# Nanobody Mutations Against a Tyrosine Phosphatase Domain Protein

The target is a tyrosine specific protein phosphatases domain-containing protein from Cyanobacteriota.

Target sequence: MLDLIICGVPEVNDYIDNVDGIISIMNPAWRIYAPQSIDQKKEENRHNVLELEFDDVWAENVELGQELISKDILYEVLDFADNFRDKYGEDGTLLIHCHEGISRSSAIALTILTYLTDDVSEAIEIVNDVRPQAMPNIEVIRVADDILKLEGEFIHQVVNFFYF

Starting nanobody, numbered sequentially along the chain shown: QVQLAESGGGLVQAGGSLRLSCAASGRTISEMNVGWFRQAPGKERDFVAGILVQGDAIYYADSVKGRFTITRDNYKNTLYLQMDSLKPEDTAVYYCKGSWRDPETLLLVSVWGQGTLVTVSS

Computed backbone of the complex, before any changes:
């Protein structure tokens, strides 16, 4: 099984020298506040680093100037996950971070794990084990549910486990 | 100590309406994820509707969407479930649940009410 690390910006440097791939999530226009060590990893092999920019919001609270997660962003995530699995198999270590390592990074992790395993409950167990503080961004899960054709099952299980 | 007390259950004919209440004490209701669950005889406890702290996002189970309305009155510290167009399949014990993050551990803590029985006759 893929080894997963979910963390916030302050924790990235604790792990970055021991990971095979990185998904770095920042607010739009805030990339300059991401750990500079990610730039070094990108210079070494850009295919091992995915940089995403979207705000920690959902359709019901998004304000002018903020960016919701989109299907295009999630398709990039799934393409990255496929390539990562092809390159590192079951032995790869993937770091996924956002600002605090709670909402966006955990939702992206759940999406990748659900996509790769086709098992929502297994994805939930893994994320809860590696990041008990997770409170996954509901908009990410909603859009992922649609892309993965899960007919509401992904959103229902995630809300039930992480929010109730 | 956080407590939830449900009320408003009863016997109603199919097509009728009922309003459930869940009075919270020990914690401000707007600081919890709050929701309704139900358990029919011989079945597992199923999610019905909920309000999340994050942005007051509201979710409904597909089986009740359009018929049930969840609301929260922060002044009365009370959660409501308005149930319209009731069907015999809605017969269950309805439970209120409140959940929040412990500020020190960041882990989820939750509490259940004792439940209120709703019976929908054909």
């Amino acid at each position: 099984m893929l080894d997963l690390i979910i963390c916030g910006v302050p924790e990235v440097n604790d792990y970055i020298d021991n990971v095979d791939g990185i998904i770095s999530i920042m607010n739009p226009a805030w990339r300059i506040y991401a750990p500079q060590s990610i730039d070094q990893k990108k210079e070494e092999n850009r295919h091992n680093v995915l940089e995403l920019e979207f705000d920690d919001v959902w359709a019901e609270n998004v304000e002018l100037g903020q960016e919701l997660i989109s299907k295009d962003i999630l398709y990039e995530v799934l393409d990255f996950a496929d390539n990562f699995r092809d390159k590192y198999g079951e032995d790869g270590t993937l770091l996924i971070h956002c600002h605090e390592g709670i909402s966006r990074s955990s939702a992206i992790a759940l999406t990748i794990l659900t996509y790769l395993t086709d098992d929502v409950s297994e994805a939930i167990e893994i994320v809860n084990d590696v990041r008990p503080q997770a409170m996954p961004n509901i908009e990410v899960i909603r859009v992922a549910d649609d892309i993965l054709k899960l007919e509401g099952e992904f959103i229902h299980q995630v809300v039930n486990f992480f929010y109730f | 100590q956080v407590q939830l007390a449900e009320s408003g259950g009863g016997l109603v004919q199919a097509g009728g309406s009922l309003r459930l209440s869940c009075a919270a004490s020990g914690r401000t209701i707007s600081e919890m994820n709050v929701g309704w669950f139900r358990q029919a005889p011989g079945k597992e406890r199923d999610f019905v509707a909920g309000i999340l702290v994050q942005g007051d996002a509201i979710y409904y189970a597909d089986s009740v969407k359009g018929r049930f309305t969840i609301t929260r009155d922060n002044y009365k510290n009370t959660l409501y479930l308005q149930m319209d167009s009731l069907k015999p399949e809605d017969t269950a014990v309805y439970y209120c649940k409140g959940s929040w993050r412990d500020p020190e551990t960041l882990l989820l803590v939750s509490v259940w009410g004792q439940g209120t029985l709703v019976t929908v006759s054909s």

Every structure and every effect on binding described here was computed by a structure prediction model; none was measured in a laboratory.

## Gln54 to Arg with Arg101 to Pro

In the second binding loop, CDR2, the binder's Gln54 lies against the target's Trp58 and Tyr163 and hydrogen-bonds to Tyr163. In CDR3, the binder's Arg101 reaches the target's backbone at Pro132, Ala134 and Phe162. What happens when the first becomes arginine and the second proline?

Computed binding goes up, and this candidate becomes the template. Arg54 now forms a salt bridge with the target's Asp56, bonds to that residue's backbone and rests on Trp58. Pro101 gives up the old hydrogen bonds for contact with Met135. Pairing a positive charge with an acidic residue probably helps, though the two mutations are not separated here.

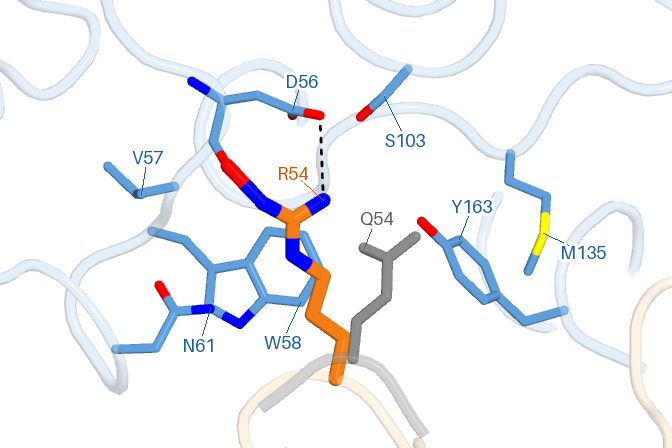
Close-up of Gln54 to Arg, with the old side chain gray, the new one orange and the target's Asp56, Val57, Trp58, Asn61, Ser103, Met135 and Tyr163 blue. Each close-up shows one of several predicted models, with close polar atoms joined by dashes; the text follows the consensus of the predictions, so the two can differ.

## Ala57 to Ser

The binder's Ala57, also in CDR2, has no steady contact with the target. Can a single small polar group there matter?

It seems so: the candidate comes out ahead in the prediction and replaces the template. Yet Ser57 makes only a light touch on the target's Trp58, so the contacts explain little of the gain.

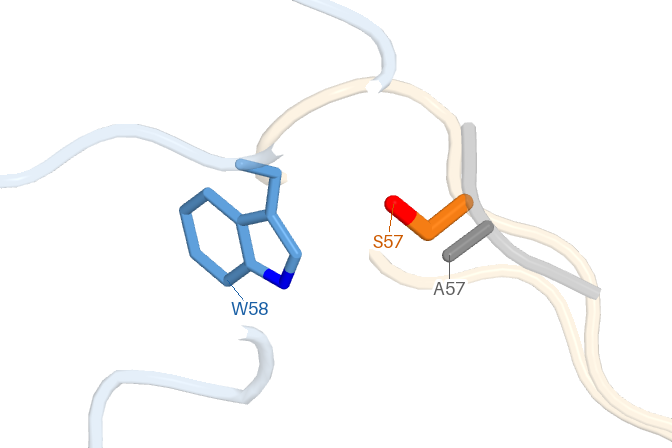
Close-up of Ala57 to Ser, with the target's Trp58.

## Ile51 to Phe with Leu107 to Lys

Now take one residue from each of two loops. Ile51 in CDR2 just grazes the target's Phe164, while Leu107 in CDR3 sits against Pro132. How do a larger aromatic at 51 and a positive charge at 107 fare together?

The candidate scores far below the template in the prediction, and the template stays. Phe51 does no more than Ile51 did, and Lys107 finds no steady partner. Arg54 also loses its hydrogen bond to the backbone of Asp56, despite new contacts from Leu52 to Ile138 and from Ser57 to Trp58. A charged lysine is likely a poor substitute for leucine beside a nonpolar proline, but the pair was tested only as a pair.

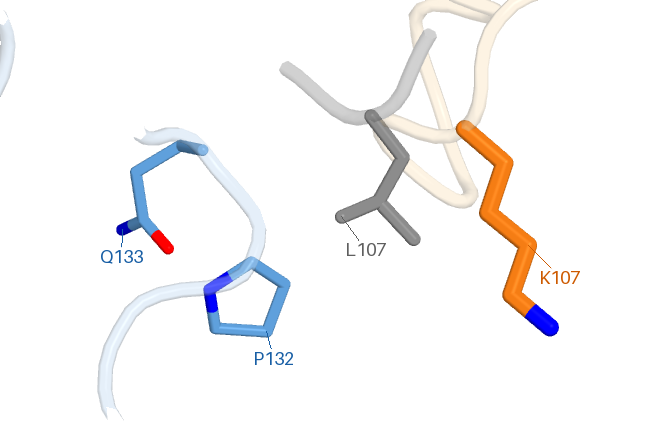
Close-up of Leu107 to Lys, with the target's Pro132 and Gln133.

## Pro101 to Gly with Leu106 to Met

Both positions are in CDR3. The binder's Pro101 lightly meets the target's Met135, and Leu106 lies on Gln133. Does the loop tolerate glycine at the first and methionine at the second?

Not according to the model: computed binding goes down by a large margin, and the template is kept. Gly101 loses the slight contact with Met135, while Met106 still covers Gln133. So small a change in contacts does not account for so large a fall.

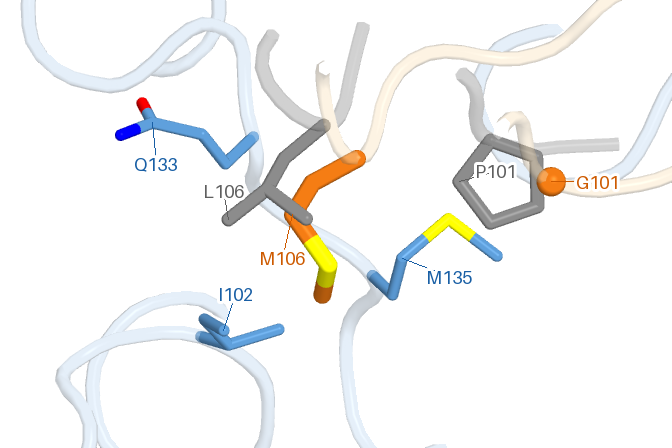
Close-up of Leu106 to Met and Pro101 to Gly, with the target's Ile102, Gln133 and Met135.

## Arg54 to Ile with Pro101 to Arg

Arg54 holds the target's Asp56 by charge and hydrogen bond and rests on Trp58; Pro101 has its light touch on Met135. If isoleucine takes the first place and arginine returns to the second, which matters more, the bonds lost or the bonds regained?

The candidate falls far behind in the prediction, leaving the template unchanged. Arg101 does recover hydrogen bonds to the target's backbone, at Ala134 and Phe162, and contacts Met135. Ile54 keeps Trp58 but has no charge to offer Asp56, and that loss is the likelier cost, although the mutations came together.

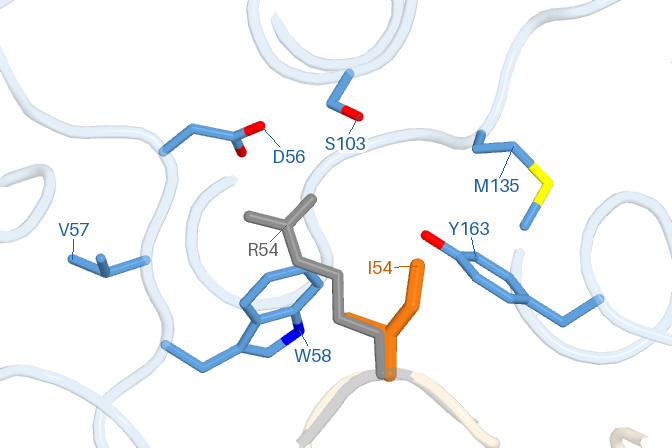
Close-up of Arg54 to Ile, with the target's Asp56, Val57, Trp58, Ser103, Met135 and Tyr163.

## Leu106 to Ile

Here is a lone mutation between two side chains of the same size and polarity. The binder's Leu106 lies on the target's Gln133 in CDR3. Should isoleucine be an even trade?

The model says otherwise. Computed binding goes down sharply, and the template stands. Ile106 still lies on Gln133, so the contacts give no reason for the drop. A conservative swap is not always a neutral one in the prediction.

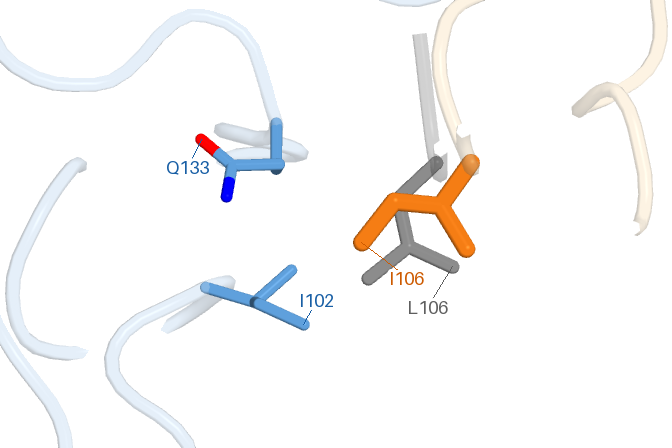
Close-up of Leu106 to Ile, with the target's Ile102 and Gln133.

## Gly55 to Thr with Ser57 to Gly

Back in CDR2, the binder's Gly55 brushes the target's Asn61 and Ser57 brushes Trp58. What if the side chain moves, in effect, from 57 to 55?

This candidate scores below the template in the prediction, which is therefore retained. Thr55 now lies on Trp58, and Leu52 gains Val159, but Gly57 touches nothing steadily and Arg54 loses its hydrogen bond to the backbone of Asp56. That weakened polar contact may outweigh the gains; which mutation is to blame cannot be told.

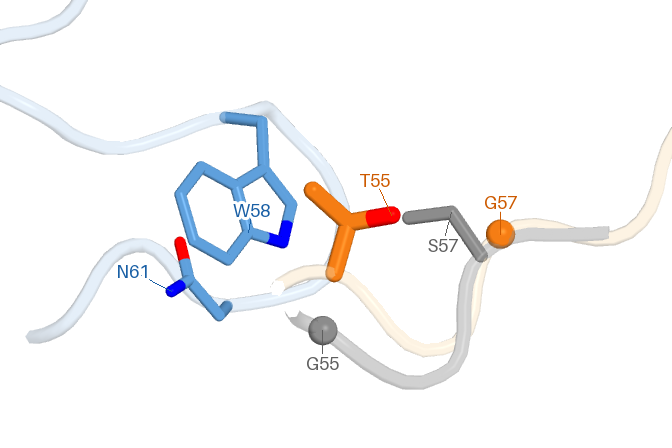
Close-up of Gly55 to Thr and Ser57 to Gly, with the target's Trp58 and Asn61.

## Gly55 to Ala

Suppose position 55 receives only a methyl group and Ser57 is left alone. Is that enough to change anything?

Computed binding goes up, and the candidate becomes the new template. Ala55 rests on the target's Trp58 and Asn61, and neighboring Ser57 gains a hydrogen bond with Glu60. Since this is the only mutation, the gain belongs to it, probably because a small nonpolar group suits the face of a tryptophan.

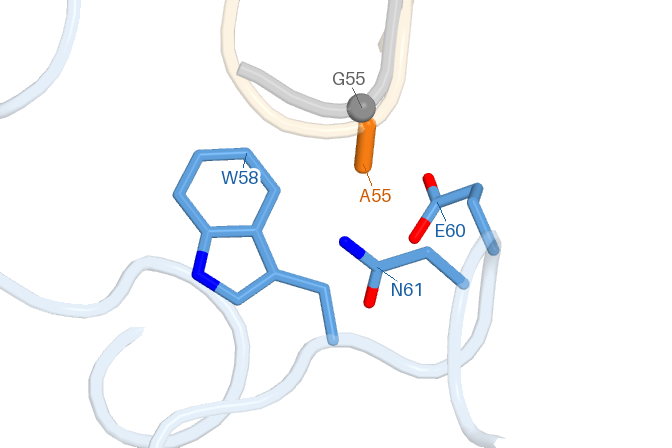
Close-up of Gly55 to Ala, with the target's Trp58, Glu60 and Asn61.

## Ser99 to Gln with Leu106 to Ile

In CDR3, the binder's Ser99 sits against the target's Phe164, and Leu106 again covers Gln133. Can a longer polar side chain at 99 work alongside isoleucine at 106?

The prediction puts this candidate far behind, so the template carries on. The model gives no reliable placement for either new side chain, which leaves no contacts to interpret. Isoleucine at 106 also lowered the computed result when tried alone, so glutamine's share remains unknown.

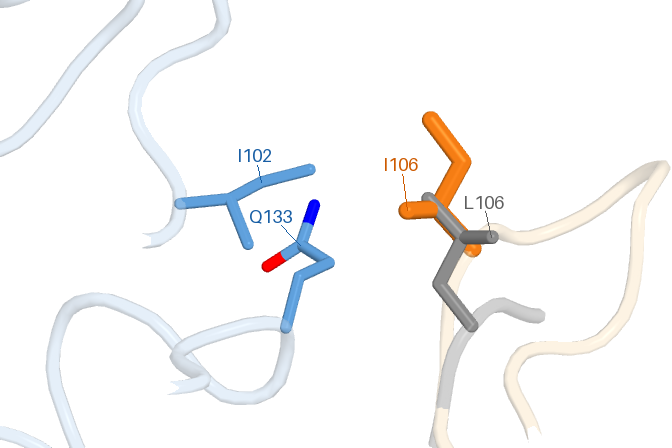
Close-up of Leu106 to Ile, with the target's Ile102 and Gln133.

## Val53 to Ala with Ser57 to Trp and Leu106 to Gly

Three mutations arrive at once. The binder's Val53 in CDR2 has no steady contact; Ser57 lies on the target's Trp58 and hydrogen-bonds to Glu60; Leu106 in CDR3 lies on Gln133. Is a large aromatic at 57 compatible with trimming the other two?

The candidate comes out ahead in the prediction and becomes the template. Trp57 spreads over Trp58, Glu60, Ile138, Arg142 and Val159 and keeps a hydrogen bond with Glu60. The binder's Tyr59 leaves Ile138 for His156, bonding to its backbone. Gly106 only skims Gln133, and Ala53 touches nothing steadily. The broad aromatic surface of Trp57 is the likeliest source of the gain, though the test does not isolate it.

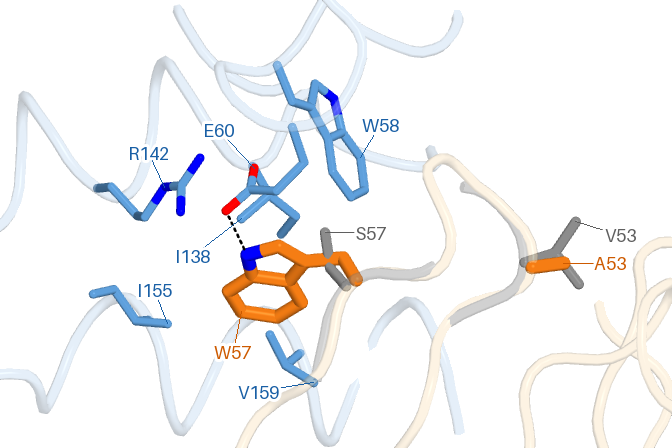
Close-up of Ser57 to Trp and Val53 to Ala, with the target's Trp58, Glu60, Ile138, Arg142, Ile155 and Val159.

## Ser99 to Thr with Thr105 to Val and Leu107 to Gly

All three residues belong to CDR3. Ser99 lightly meets the target's Tyr163 and Phe164, Thr105 grazes Gln133, and Leu107 rests on Pro132 and Gln133. How much does the loop depend on these side chains?

Enough that the candidate scores below the template in the prediction, and the template remains. Thr99 behaves much as Ser99 did, but Val105 and Gly107 have no steady contact. Leu108 moves from Tyr163 to Met135, Asn33 no longer lies on Tyr163, and Lys97 no longer lies on Phe164. Glycine's lack of a nonpolar side chain for Pro132 may be part of the cost.

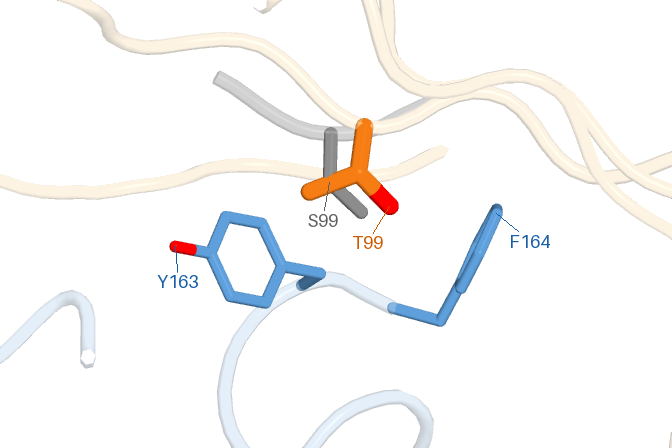
Close-up of Ser99 to Thr, with the target's Tyr163 and Phe164.

## Val34 to Ile with Gly35 to Ser and Ser99 to Tyr

The target's Phe164 is lightly touched by the binder's Val34 and Gly35, both in CDR1, and by Ser99 in CDR3, which also grazes Tyr163. If all three side chains grow, does more contact mean tighter predicted binding?

Computed binding goes down by a wide margin, and the template is kept. Tyr99 does cover Phe162, Tyr163 and Phe164, and Ser35 now lies on Phe164, while Ile34 adds nothing. Elsewhere, Arg54 leaves Trp58, and Tyr59 loses its bond to the backbone of His156. The added bulk may disturb better contacts, but no single mutation can be singled out.

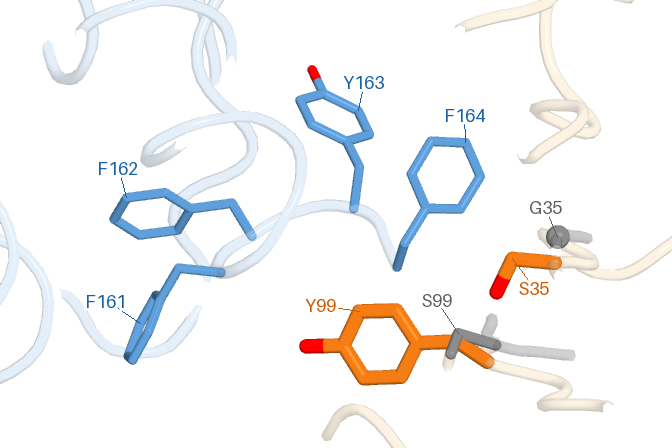
Close-up of Ser99 to Tyr and Gly35 to Ser, with the target's Phe161, Phe162, Tyr163 and Phe164.

## Gly35 to Lys with Ala55 to Lys

The binder's Gly35 in CDR1 skims the target's Phe164, and Ala55 in CDR2 rests on Trp58 and Asn61. With acidic Glu60 nearby, could two lysines find a use?

The prediction places the candidate far below the template, which does not change. Neither lysine is positioned with any confidence, so its contacts cannot be read. Long, charged side chains probably suit these tight, largely aromatic surroundings badly.

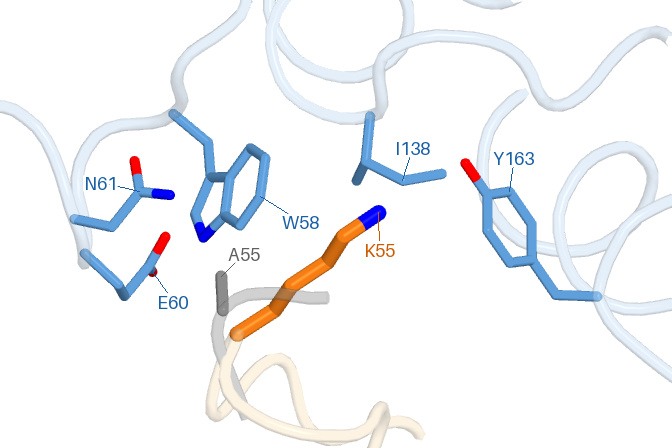
Close-up of Ala55 to Lys, with the target's Trp58, Glu60, Asn61, Ile138 and Tyr163.

## Asn33 to Val with Arg54 to Thr and Lys97 to Ala

Consider the polar anchors. Asn33 in CDR1 hydrogen-bonds to the target's backbone at Tyr163, Lys97 in CDR3 does so at Phe164, and both lie on Phe164. Arg54 in CDR2 pairs with Asp56 and rests on Trp58. Can the nonpolar contacts hold without them?

In the model they cannot make up the difference: computed binding drops far, and the template stays. Val33 still lies on Tyr163 and Phe164 but has no hydrogen bond, Thr54 only grazes Trp58 and Asn61, and Ala97 touches nothing steadily. A new bond from Ser99 to the backbone of Tyr163 does not compensate. Lost charge and polarity probably explain the fall, in unknown shares.

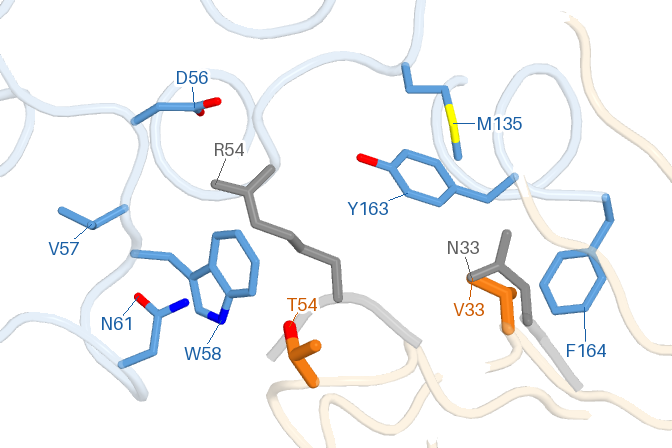
Close-up of Asn33 to Val and Arg54 to Thr, with the target's Asp56, Val57, Trp58, Asn61, Met135, Tyr163 and Phe164.

## Gly106 to Ala

The binder's Gly106 in CDR3 skims the target's Gln133. Does giving it a methyl group make a difference?

Hardly any: the candidate scores level with the template in the prediction and is not carried forward. Ala106 touches Gln133 as lightly as glycine did, although neighboring Leu107 loses its contact there. So slight a change in size probably matters little at this spot.

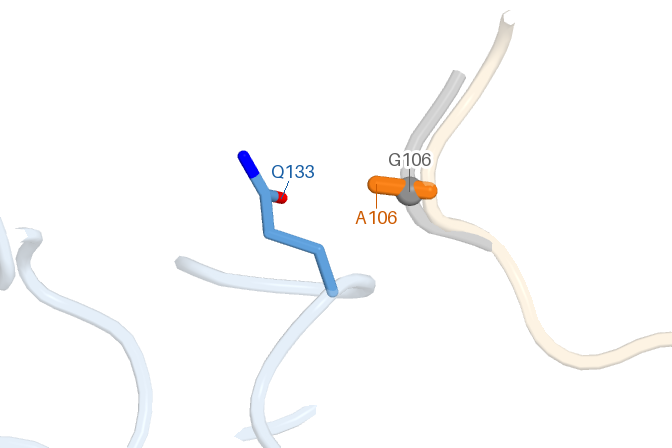
Close-up of Gly106 to Ala, with the target's Gln133.

## Leu52 to Phe with Arg54 to Tyr and Tyr59 to Ile

This candidate rebuilds CDR2. Leu52 lies on the target's Trp58, Tyr163 and Phe164; Arg54 holds Asp56 and rests on Trp58; Tyr59 covers Ile155, His156 and Val159 and bonds to the backbone of His156. Will two new aromatics and an isoleucine serve as well?

They come out far behind in the prediction, and the template is unchanged. Phe52 gains Ile138 and Val159 but loses Trp58. Tyr54 has no steady contact, and Ile59 keeps only Val159. Trp57 also loses its hydrogen bond with Glu60. Neither tyrosine nor isoleucine can replace the polar bonds that were there, a probable but unisolated cause.

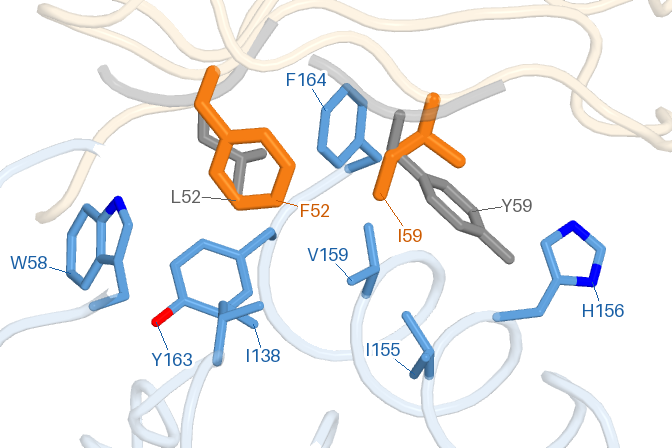
Close-up of Leu52 to Phe and Tyr59 to Ile, with the target's Trp58, Ile138, Ile155, His156, Val159, Tyr163 and Phe164.

## Ala55 to Gly with Tyr59 to Phe and Leu108 to Met

Each of these mutations looks modest. In CDR2, Ala55 rests on the target's Trp58 and Asn61, and Tyr59 covers Ile155, His156 and Val159 with a bond to the backbone of His156. In CDR3, Leu108 lies on Tyr163 and Phe164. Do small losses stay small when combined?

Computed binding goes down steeply, and the template holds. Gly55 only grazes Trp58 and Glu60. Phe59 keeps Ile155 and Val159 and adds Phe164, but leaves His156. Met108 shifts to Met135. Phenylalanine has no hydroxyl for the lost hydrogen bond, a likely contributor among the three.

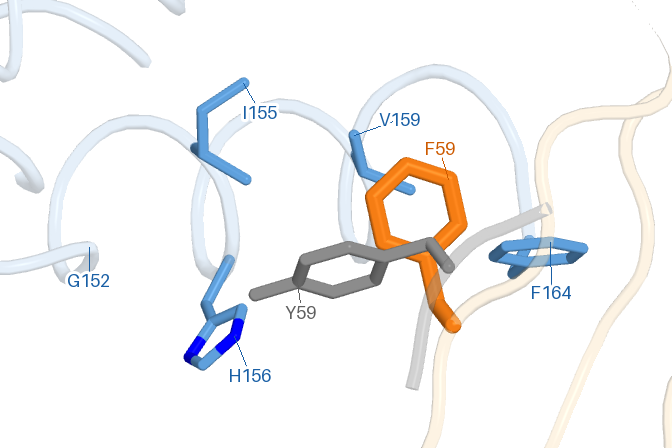
Close-up of Tyr59 to Phe, with the target's Gly152, Ile155, His156, Val159 and Phe164.

## The best design

The best design overall is the candidate that brought in Ala53, Trp57 and Gly106, on top of the earlier Arg54, Ala55 and Pro101. It scores far above the starting nanobody in the prediction.

Best nanobody sequence: QVQLAESGGGLVQAGGSLRLSCAASGRTISEMNVGWFRQAPGKERDFVAGILARADWIYYADSVKGRFTITRDNYKNTLYLQMDSLKPEDTAVYYCKGSWPDPETGLLVSVWGQGTLVTVSS

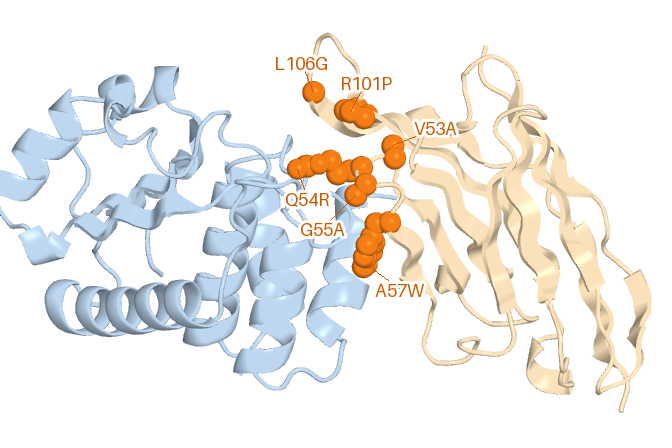
The whole final complex, with the target pale blue, the binder pale orange and the side chains that differ from the start shown as orange spheres.

## What this target wants from a binder

The predictions favor a binder that matches charge at one edge and covers nonpolar, aromatic surface elsewhere. At position 54 they favor arginine, facing the target's Asp56; isoleucine, threonine and tyrosine all came with large falls, though always beside other mutations. Position 55 favors alanine against Trp58. Its gain over glycine was isolated, while threonine and lysine fared worse in combinations.

At 57, a broad aromatic that can also hydrogen-bond to Glu60 looks best, with the caution that tryptophan arrived in company. At 59, tyrosine offers both an aromatic face and a polar group for His156; phenylalanine and isoleucine each belonged to candidates that fell far. Leucines at 52, 107 and 108 supply nonpolar contact, and no replacement tried there came out ahead. Asn33 and Lys97 appear to anchor the backbone at Tyr163 and Phe164, but they were tested only together with a change at 54.

What should be avoided? Bulk or charge at 35, and anything larger than serine at 99, appeared only in candidates that scored lower. Some positions resist explanation. At 101, proline is favored over glycine and arginine, though never in isolation. At 106, leucine to isoleucine alone was costly, yet glycine belongs to the best design and alanine matches it. The broader lesson is that new contacts do not guarantee a better prediction when they come at the expense of established ones.